Substitutions in a minibinder against a Flavobacterium DUF2846 domain-containing protein

Target sequence: MKIVKLNKFLIITFLSITALMKAQDSVSIPKKAKVYFLRSTGFVGSGASFKTYIDGELVSKLSNKKYSIHEVSEGKHECYVLFGGLKINEKVEKCEIEVQPNKITYVQFFLDNGILGFKIYCKEITEEDAKKKIEKMKEEVKYL

Starting binder, 64 residues: DPDNEAINEAIEDAFEYIIFILQRLIFIVSKSKLDEEEKKEIIKILMRMYKEVKSMLKYFKENN

In silico complex, binder last:
């Protein structure tokens, strides 16, 4: 009775440890990839930096005609902008991105200006479009 | 001093907001139905104000 019970306990314990180790081995550490933030806005707002955020963390104060480079883990992230740190708009528009390993994600920041109001937001753009814009930009000198 | 840094950030944000308002006024006036001579005169005044506030912000940043 005791010998049979001990052997079953050891087998169950070993199988449990092996399953936990397999589960732990199957969990990969998320790889990091680059996210580019691009700003090319017009005259209105040009004298102010865009306070840009990833997942609630301020990552750069982005000047007009500049880009910044950030490393984030693979997976879903939220990007958004606050103008000068003030909530000028009632609602902050967030851009959700899906970051993939070994691929660069590009996000452009916009200020749409009209007579009755304005809108500050961001959108993911294609690599082709981003590369054309980056040729006319410089990397931000001081991110924060 | 963290309190001084927070106050300085708030002052910079306020200057940037004033600059933004002036830039919006220049844009709105440029799209108005005012006579072209009136537009030019108002925009000249607004542009002068815009440049002055930009200079104030630059001075503040350089000394804080």
């Amino acid at each position: 009775m005791k010998i049979v019970k001990l052997n079953k306990f050891l087998i169950i314990t070993f199988l449990s440890i092996t399953a936990l180790m397999k589960a732990q081995d199957s969990v990969s550490i998320p790889k990091k990839a680059k996210v580019y933030f691009l700003r090319s806005t017009g005259f209105v707002g040009s004298g102010a930096s865009f306070k840009t955020y990833i997942d609630g963390e301020l990552v750069s104060k982005l000047s007009n005609k500049k880009y910044s480079i950030h490393e984030v883990s693979e997976g879903k992230h939220e990007c958004y902008v606050l103008f000068g740190g003030l909530k000028i708009n009632e609602k902050v528009e967030k851009c959700e991105i899906e970051v993939q390993p070994n691929k660069i994600t590009y996000v452009q920041f916009f200020l749409d200006n009209g007579i009755l109001g304005f809108k500050i937001y961001c959108k993911e753009i294609t690599e082709e479009d981003a590369k054309k814009k980056i040729e006319k930009m410089k990397e931000e000198v001081k991110y924060l | 001093d963290p309190d001084n840094e927070a106050i300085n950030e708030a002052i910079e944000d306020a200057f940037e907001y004033i600059i933004f308002i002036l830039q919006r006024l220049i844009f709105i006036v440029s799209k108005s139905k005012l006579d072209e001579e009136e537009k030019k005169e108002i925009i000249k005044i607004l542009m002068r104000m815009y440049k002055e506030v930009k200079s104030m912000l630059k001075y503040f940043k350089e000394n804080n």

The site comprised target loop residues Phe43 to Ser49, Phe83 to Ile88, Ile115 and Leu116, with nearby strand residues including Lys51, Lys61, Asn113, Gly114, Gly117 and Phe118. The starting binder met it mainly through helix 1, with Tyr50 contributing from helix 2. All structures and binding effects described here were computed, not measured. Each candidate was made by substituting binder residues in the current lead, initially the starting design, and was compared with that lead.

Candidate 1. Arg24His + Phe27Gln changed helix 1. Arg24 had lain against target Val44, Gly117 and Phe118, hydrogen bonding to Asn113 and the backbone of Gly114, Ile115 and Gly117; Phe27 had covered target Asn113 to Ile115. The pair left a weaker predicted binder. It could not be placed reliably, so new contacts were unknown. Shortening one side chain and making the other polar may have left this loop poorly held.

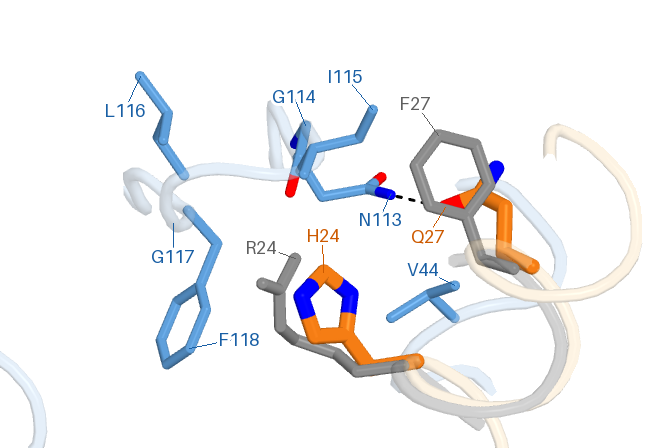
Arg24His + Phe27Gln near target Val44 and Asn113 to Phe118, with old side chains gray, new ones orange and target residues blue. Dashes in these pictures mark polar contacts in a single prediction; the text goes by what most predictions agree on, which may be fewer bonds.

Candidate 2. Glu9Trp + Arg24Gln replaced the helix 1 glutamate that formed salt bridges with target Lys51 and Lys61, along with the same arginine. On introducing them, we saw looser predicted binding. No dependable complex emerged. Tryptophan cannot pair with lysine as a carboxylate does, and glutamine has less reach than arginine, so either could have been responsible.

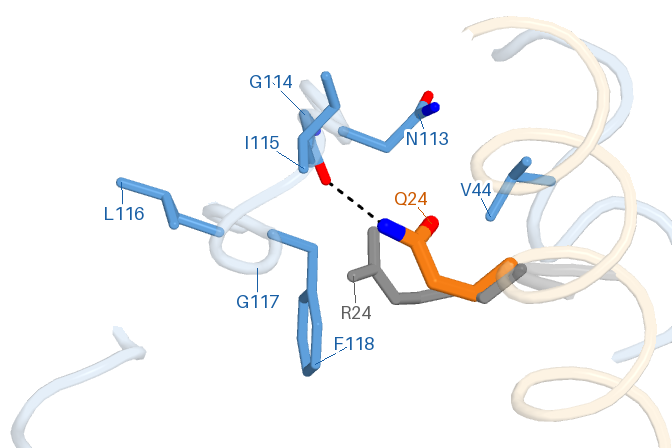
Arg24Gln beside target Val44 and Asn113 to Phe118.

Candidate 3. Glu16Gln + Gln23Arg altered the middle of helix 1. Glu16 had rested on target Ala48, while Gln23 had touched target Phe43 and Val44 and hydrogen bonded to Ser46 and the backbone of Phe43 and Gly45. Predicted engagement of the target waned sharply. The binding geometry was uncertain. A long, positive arginine may have been ill suited to a loop presenting backbone NH groups, though its effect was not isolated.

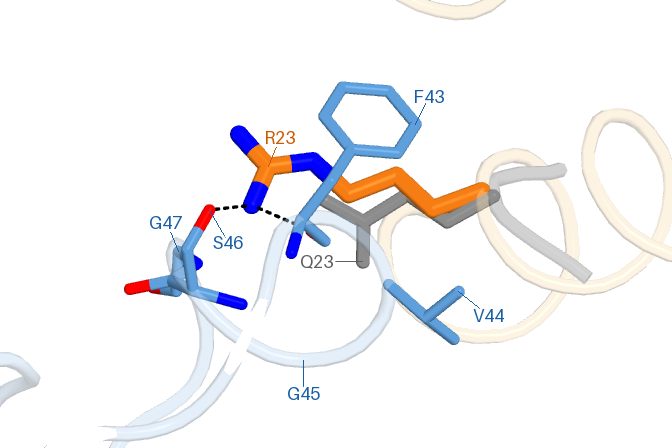
Gln23Arg beside target Phe43 to Gly47.

Candidate 4. Glu16Pro + Ile19Leu changed the contact with target Ala48 and a helix 1 residue that only grazed target Gly47. Per the model, the pair probably impaired recognition severely. The binder found no well-defined position. Proline lacks the backbone NH that a helix needs, making distortion of helix 1 the likelier cause.

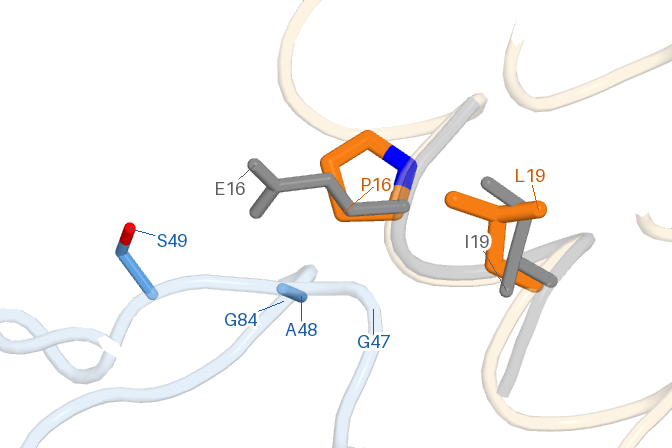
Glu16Pro + Ile19Leu near target Gly47, Ala48, Ser49 and Gly84.

Candidate 5. Glu16His + Arg24Ile again replaced the residue over target Ala48 and the arginine bonded to the target's Gly114 loop. In this mutant, predicted binding was greatly diminished. Its placement was unreliable. Isoleucine has no side-chain hydrogen-bond donor for that loop, although the histidine may also have cost something. The starting design remained the current lead.

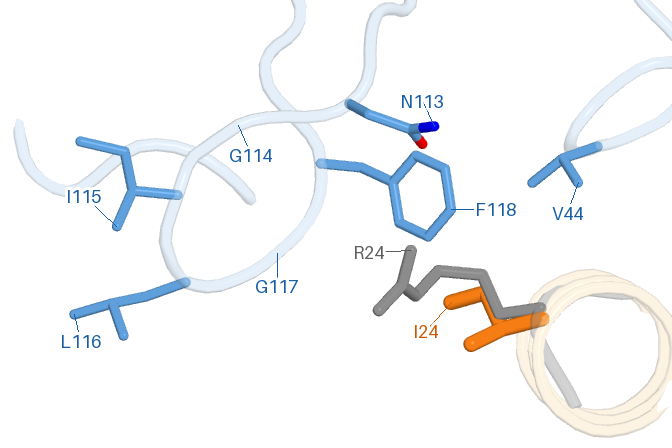
Arg24Ile beside target Val44 and Asn113 to Phe118.

Candidate 6. Gln23Glu + Leu57Lys changed the glutamine on the target's Phe43 loop and a helix 2 leucine with no stable target contact. In summary, this was a predicted improvement, and it became the current lead. Glu23 lay against target Phe43 to Gly45 and hydrogen bonded to Ser46 and the backbone of Gly45 and Gly47. Lys57 also bonded to the Gly47 backbone, and binder Phe27 gained contact with target Val44. A carboxylate accepting hydrogen bonds and an amine donating them plausibly suited this exposed backbone, but their shares could not be separated.

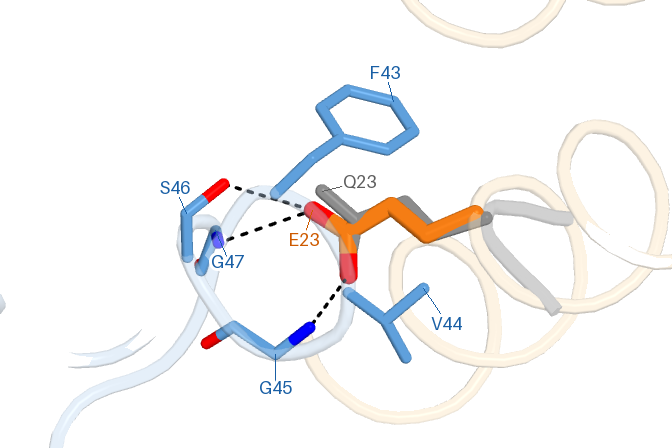
Gln23Glu beside target Phe43 to Gly47.

Candidate 7. Ile19Leu + Arg24Tyr replaced the isoleucine, now resting on target Gly47, and the arginine spanning target Val44 and Asn113 to Phe118. The pair left a stronger predicted binder and was carried forward. Leu19 kept the Gly47 contact. Tyr24 lay on target Gly117 and retained backbone hydrogen bonds to Gly114, Ile115 and Gly117, while binder Glu16 gained one to the target Ser49 backbone. A rigid ring with a polar tip may have reached the loop with less loss of flexibility than arginine, and leucine's preference for helices could also have helped.

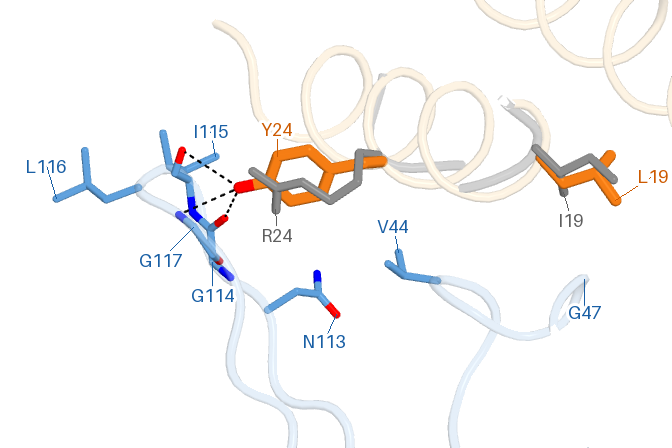
Arg24Tyr + Ile19Leu near target Val44, Gly47 and Asn113 to Gly117.

Candidate 8. Tyr50Glu + Lys57Met changed helix 2, where Tyr50 had leaned on target Phe43 and Lys57 had bonded to the target Gly47 backbone. With these introduced, the model showed looser binding. Glu50 still touched Phe43, but Met57 only brushed Gly47. Binder Glu16 gained a hydrogen bond to target Ser49, and Tyr24 lost its bond to target Ile115. The missing lysine amine, or a new negative charge near binder Glu23, might have explained the decline.

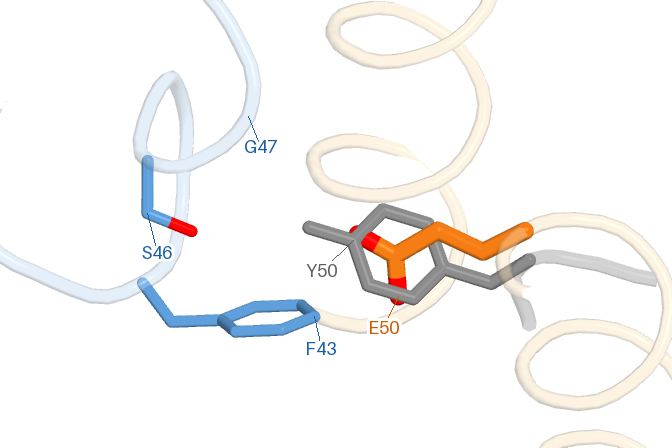
Tyr50Glu beside target Phe43, Ser46 and Gly47.

Candidate 9. Phe20Tyr + Lys57Met paired the same lysine replacement with a change to the helix 1 ring seated among target Val44, Gly45, Phe83 and Phe118. Modelled engagement of the target waned. Tyr20 kept these contacts except Gly45, and Met57 again scarcely reached target Gly47. Binder Tyr24 lost its hold on target Gly117, and Phe27 left target Gly114. A hydroxyl in this hydrophobic pocket may have shifted the helix, though the lost lysine bond was also a possible cause.

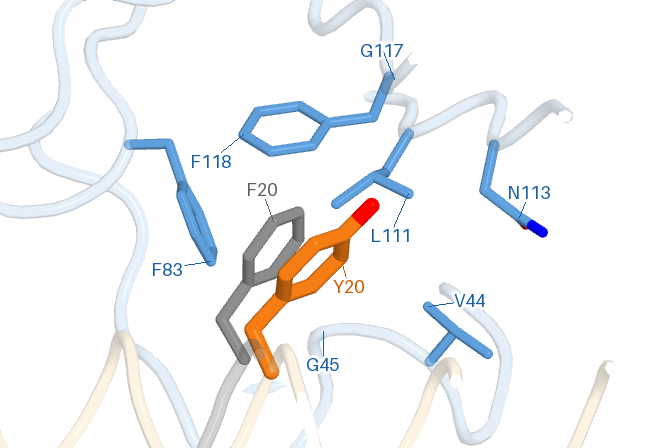
Phe20Tyr among target Val44, Gly45, Phe83, Leu111 and Phe118.

Candidate 10. Glu23Leu + Tyr24Ile replaced the neighbors that hydrogen bonded to the target's Gly45 and Gly114 loops, respectively. According to the model, this probably impaired recognition severely. No trustworthy arrangement was obtained. Neither aliphatic side chain can form hydrogen bonds, which likely left both loops without their polar partners.

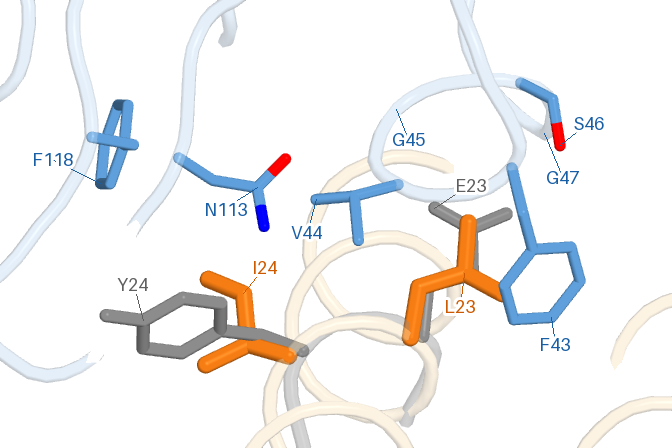
Glu23Leu + Tyr24Ile laid onto the earlier design's pose, near target Phe43 to Gly47, Asn113 and Phe118.

Candidate 11. Glu23Tyr + Tyr24Asn changed the same loop-binding pair. The mutant's predicted binding was greatly diminished. Its contacts could not be assigned with confidence. Both new residues were polar, but tyrosine was perhaps too bulky to stand in for the carboxylate, and asparagine too short to reach the target's Gly114 loop.

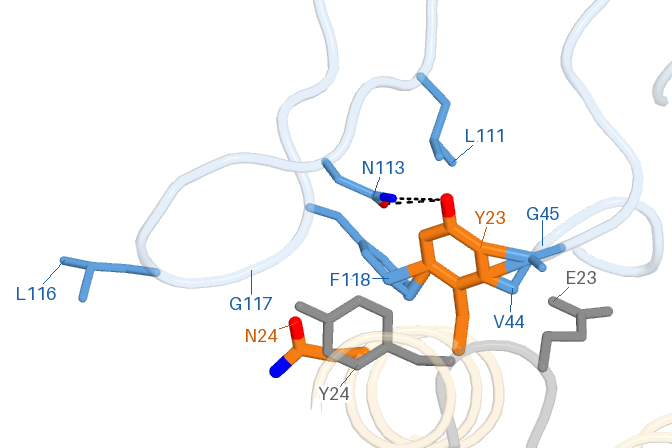
Glu23Tyr + Tyr24Asn near target Val44, Gly45, Asn113 and Leu116 to Phe118.

Candidate 12. Glu9Tyr + Tyr24Asn replaced the partner of target Lys51 and Lys61 and the tyrosine bonded to target Gly114, Ile115 and Gly117. Overall, this was a predicted setback. Tyr9 lay against Lys51 without a salt bridge, and Asn24 merely skimmed target Val44. Binder Glu23 lost its bond to target Ser46, and Lys31 lost contact with target Ile115. Charge pairing and reach both seemed to matter. The milder decline than in candidate 11, which shared Asn24, suggested that tyrosine cost more at position 23 than at 9.

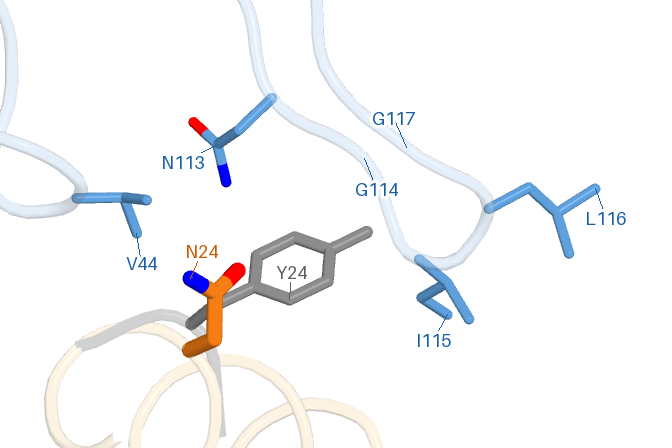
Tyr24Asn beside target Val44 and Asn113 to Gly117.

Candidate 13. Glu23Ala + Lys31Leu changed the glutamate bonded to target Gly45 to Gly47 and a helix 1 lysine resting on target Ile115. The pair left a much weaker predicted binder. Leu31 kept the Ile115 contact, whereas Ala23 touched only target Phe43, and binder Phe27 lost target Val44. Binder Met47 gained contact with target Phe43 and Tyr50 bonded to the target Gly47 backbone, apparently too little to offset the missing carboxylate.

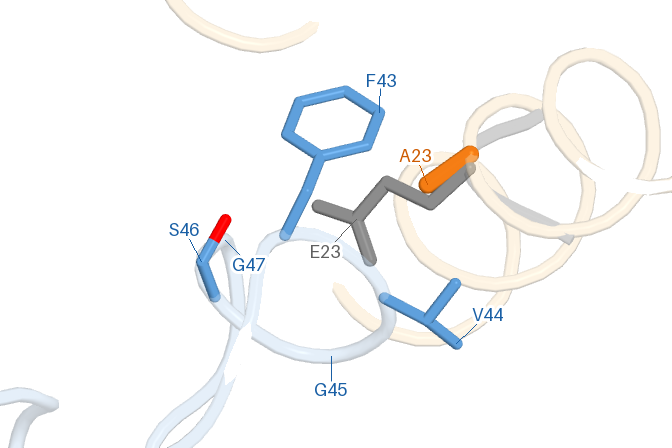
Glu23Ala beside target Phe43 to Gly47.

Candidate 14. Phe15Tyr + Ile28Leu altered helix 1, where Phe15 had no persistent target contact and Ile28 touched target Ile115. On introducing them, we saw tighter predicted binding, and this became the current lead. Tyr15 stayed off the target, Leu28 still met Ile115, and binder Glu16 lost its bond to the target Ser49 backbone. The contacts did not explain the gain; a more stable helix was one possibility.

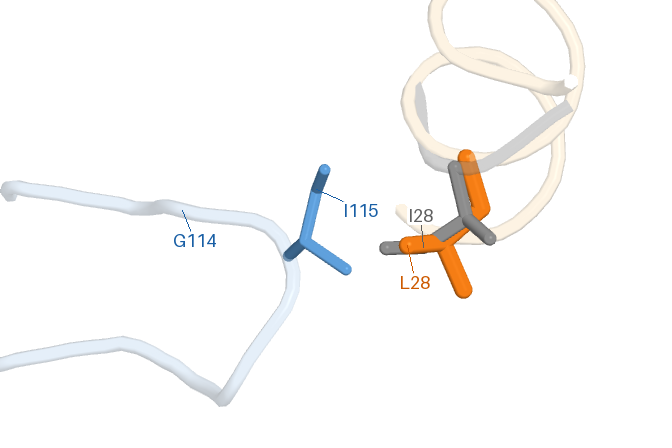
Ile28Leu beside target Gly114 and Ile115.

Candidate 15. Glu16Thr + Tyr17Phe changed the helix 1 residues lying on target Ala48 and Leu86, respectively. Computed engagement of the target waned. Thr16 touched Ala48 and also target Phe83, and Phe17 kept Leu86. However, binder Glu9 lost its salt bridge to target Lys61, and Glu23 its hydrogen bond to target Ser46. Branched threonine suits helices less well and may have disturbed these more distant contacts, though the missing tyrosine hydroxyl could have contributed.

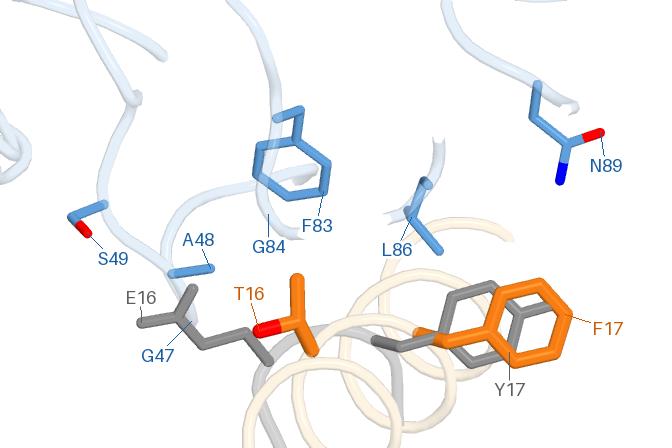
Glu16Thr + Tyr17Phe near target Ala48, Ser49, Phe83, Gly84 and Leu86.

Candidate 16. Tyr17His + Glu23Ile replaced the ring on target Leu86 and the glutamate bonded to target Ser46 and the Gly45 to Gly47 backbone. Per the model, recognition was probably badly impaired. The complex was too uncertain to interpret. As in the other replacements of Glu23, losing the carboxylate was the likely main cost, and histidine offered Leu86 less hydrophobic surface.

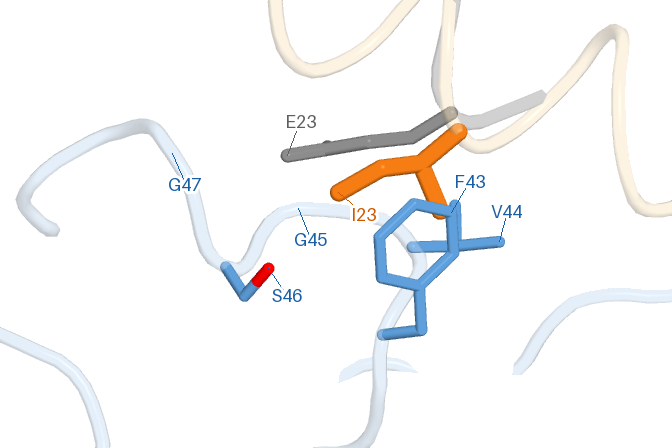
Glu23Ile laid onto the earlier design's pose, beside target Phe43 to Gly47.

Candidate 17. Lys33Gly + Tyr50Arg changed a binder loop residue with no lasting target contact and the helix 2 tyrosine on target Phe43. The mutant's predicted binding was enhanced, and it became the current lead. Gly33 stayed clear of the target, while Arg50 kept Phe43 and added a hydrogen bond to target Ser46. Binder Met47 gained Phe43, Glu16 regained its bond to the target Ser49 backbone, and Glu23 lost target Val44. Arginine could plausibly both cover the ring and donate to the serine, although glycine may also have eased the turn between helices.

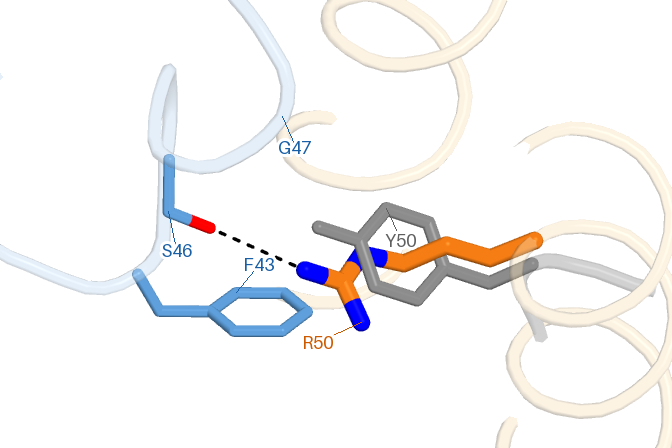
Tyr50Arg beside target Phe43, Ser46 and Gly47.

Candidate 17 was the best design overall, with a confidently modelled interface and far better predicted binding than the start. It carried Phe15Tyr + Ile19Leu + Gln23Glu + Arg24Tyr + Ile28Leu + Lys33Gly + Tyr50Arg + Leu57Lys.

Final binder: DPDNEAINEAIEDAYEYILFILEYLIFLVSKSGLDEEEKKEIIKILMRMRKEVKSMKKYFKENN

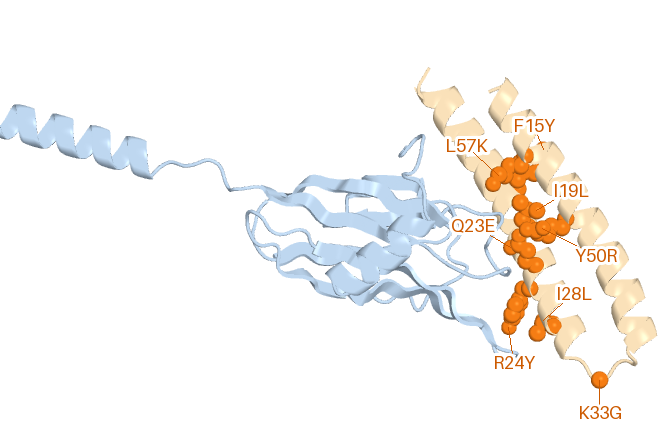
The whole final complex, with the target pale blue, the binder pale orange and side chains that differ from the start as orange spheres.

Because substitutions came in pairs, individual preferences remained inferences. The predictions favored a binder that satisfied the exposed backbone of the target's glycine-rich loops. The clearest preference was glutamate at binder position 23, accepting hydrogen bonds from target Gly45 to Gly47, supported by the donors Arg50 at target Ser46 and Lys57 at target Gly47. Position 24 favored a long side chain with a donor at its tip, tyrosine in the best design, to reach target Gly114 to Gly117.

Around these, the predictions favored keeping binder Phe20 among target Val44, Phe83 and Phe118, and Tyr17 on target Leu86. Binder Ile26 and Met47 covered target Phe43, Phe27 covered Val44 and Gly114, and Leu28 covered Ile115. Acidic binder residues Glu9 and Asp13 complemented target Lys51, with Glu9 also reaching Lys61, and Glu16 was best retained beside target Ala48 and Ser49. The predictions disfavored variants with nonpolar, aromatic or positive residues at 23, shorter side chains at 24, aromatics at 9, a hydroxyl on the ring at 20, glutamate at 50, methionine at 57, or proline within helix 1.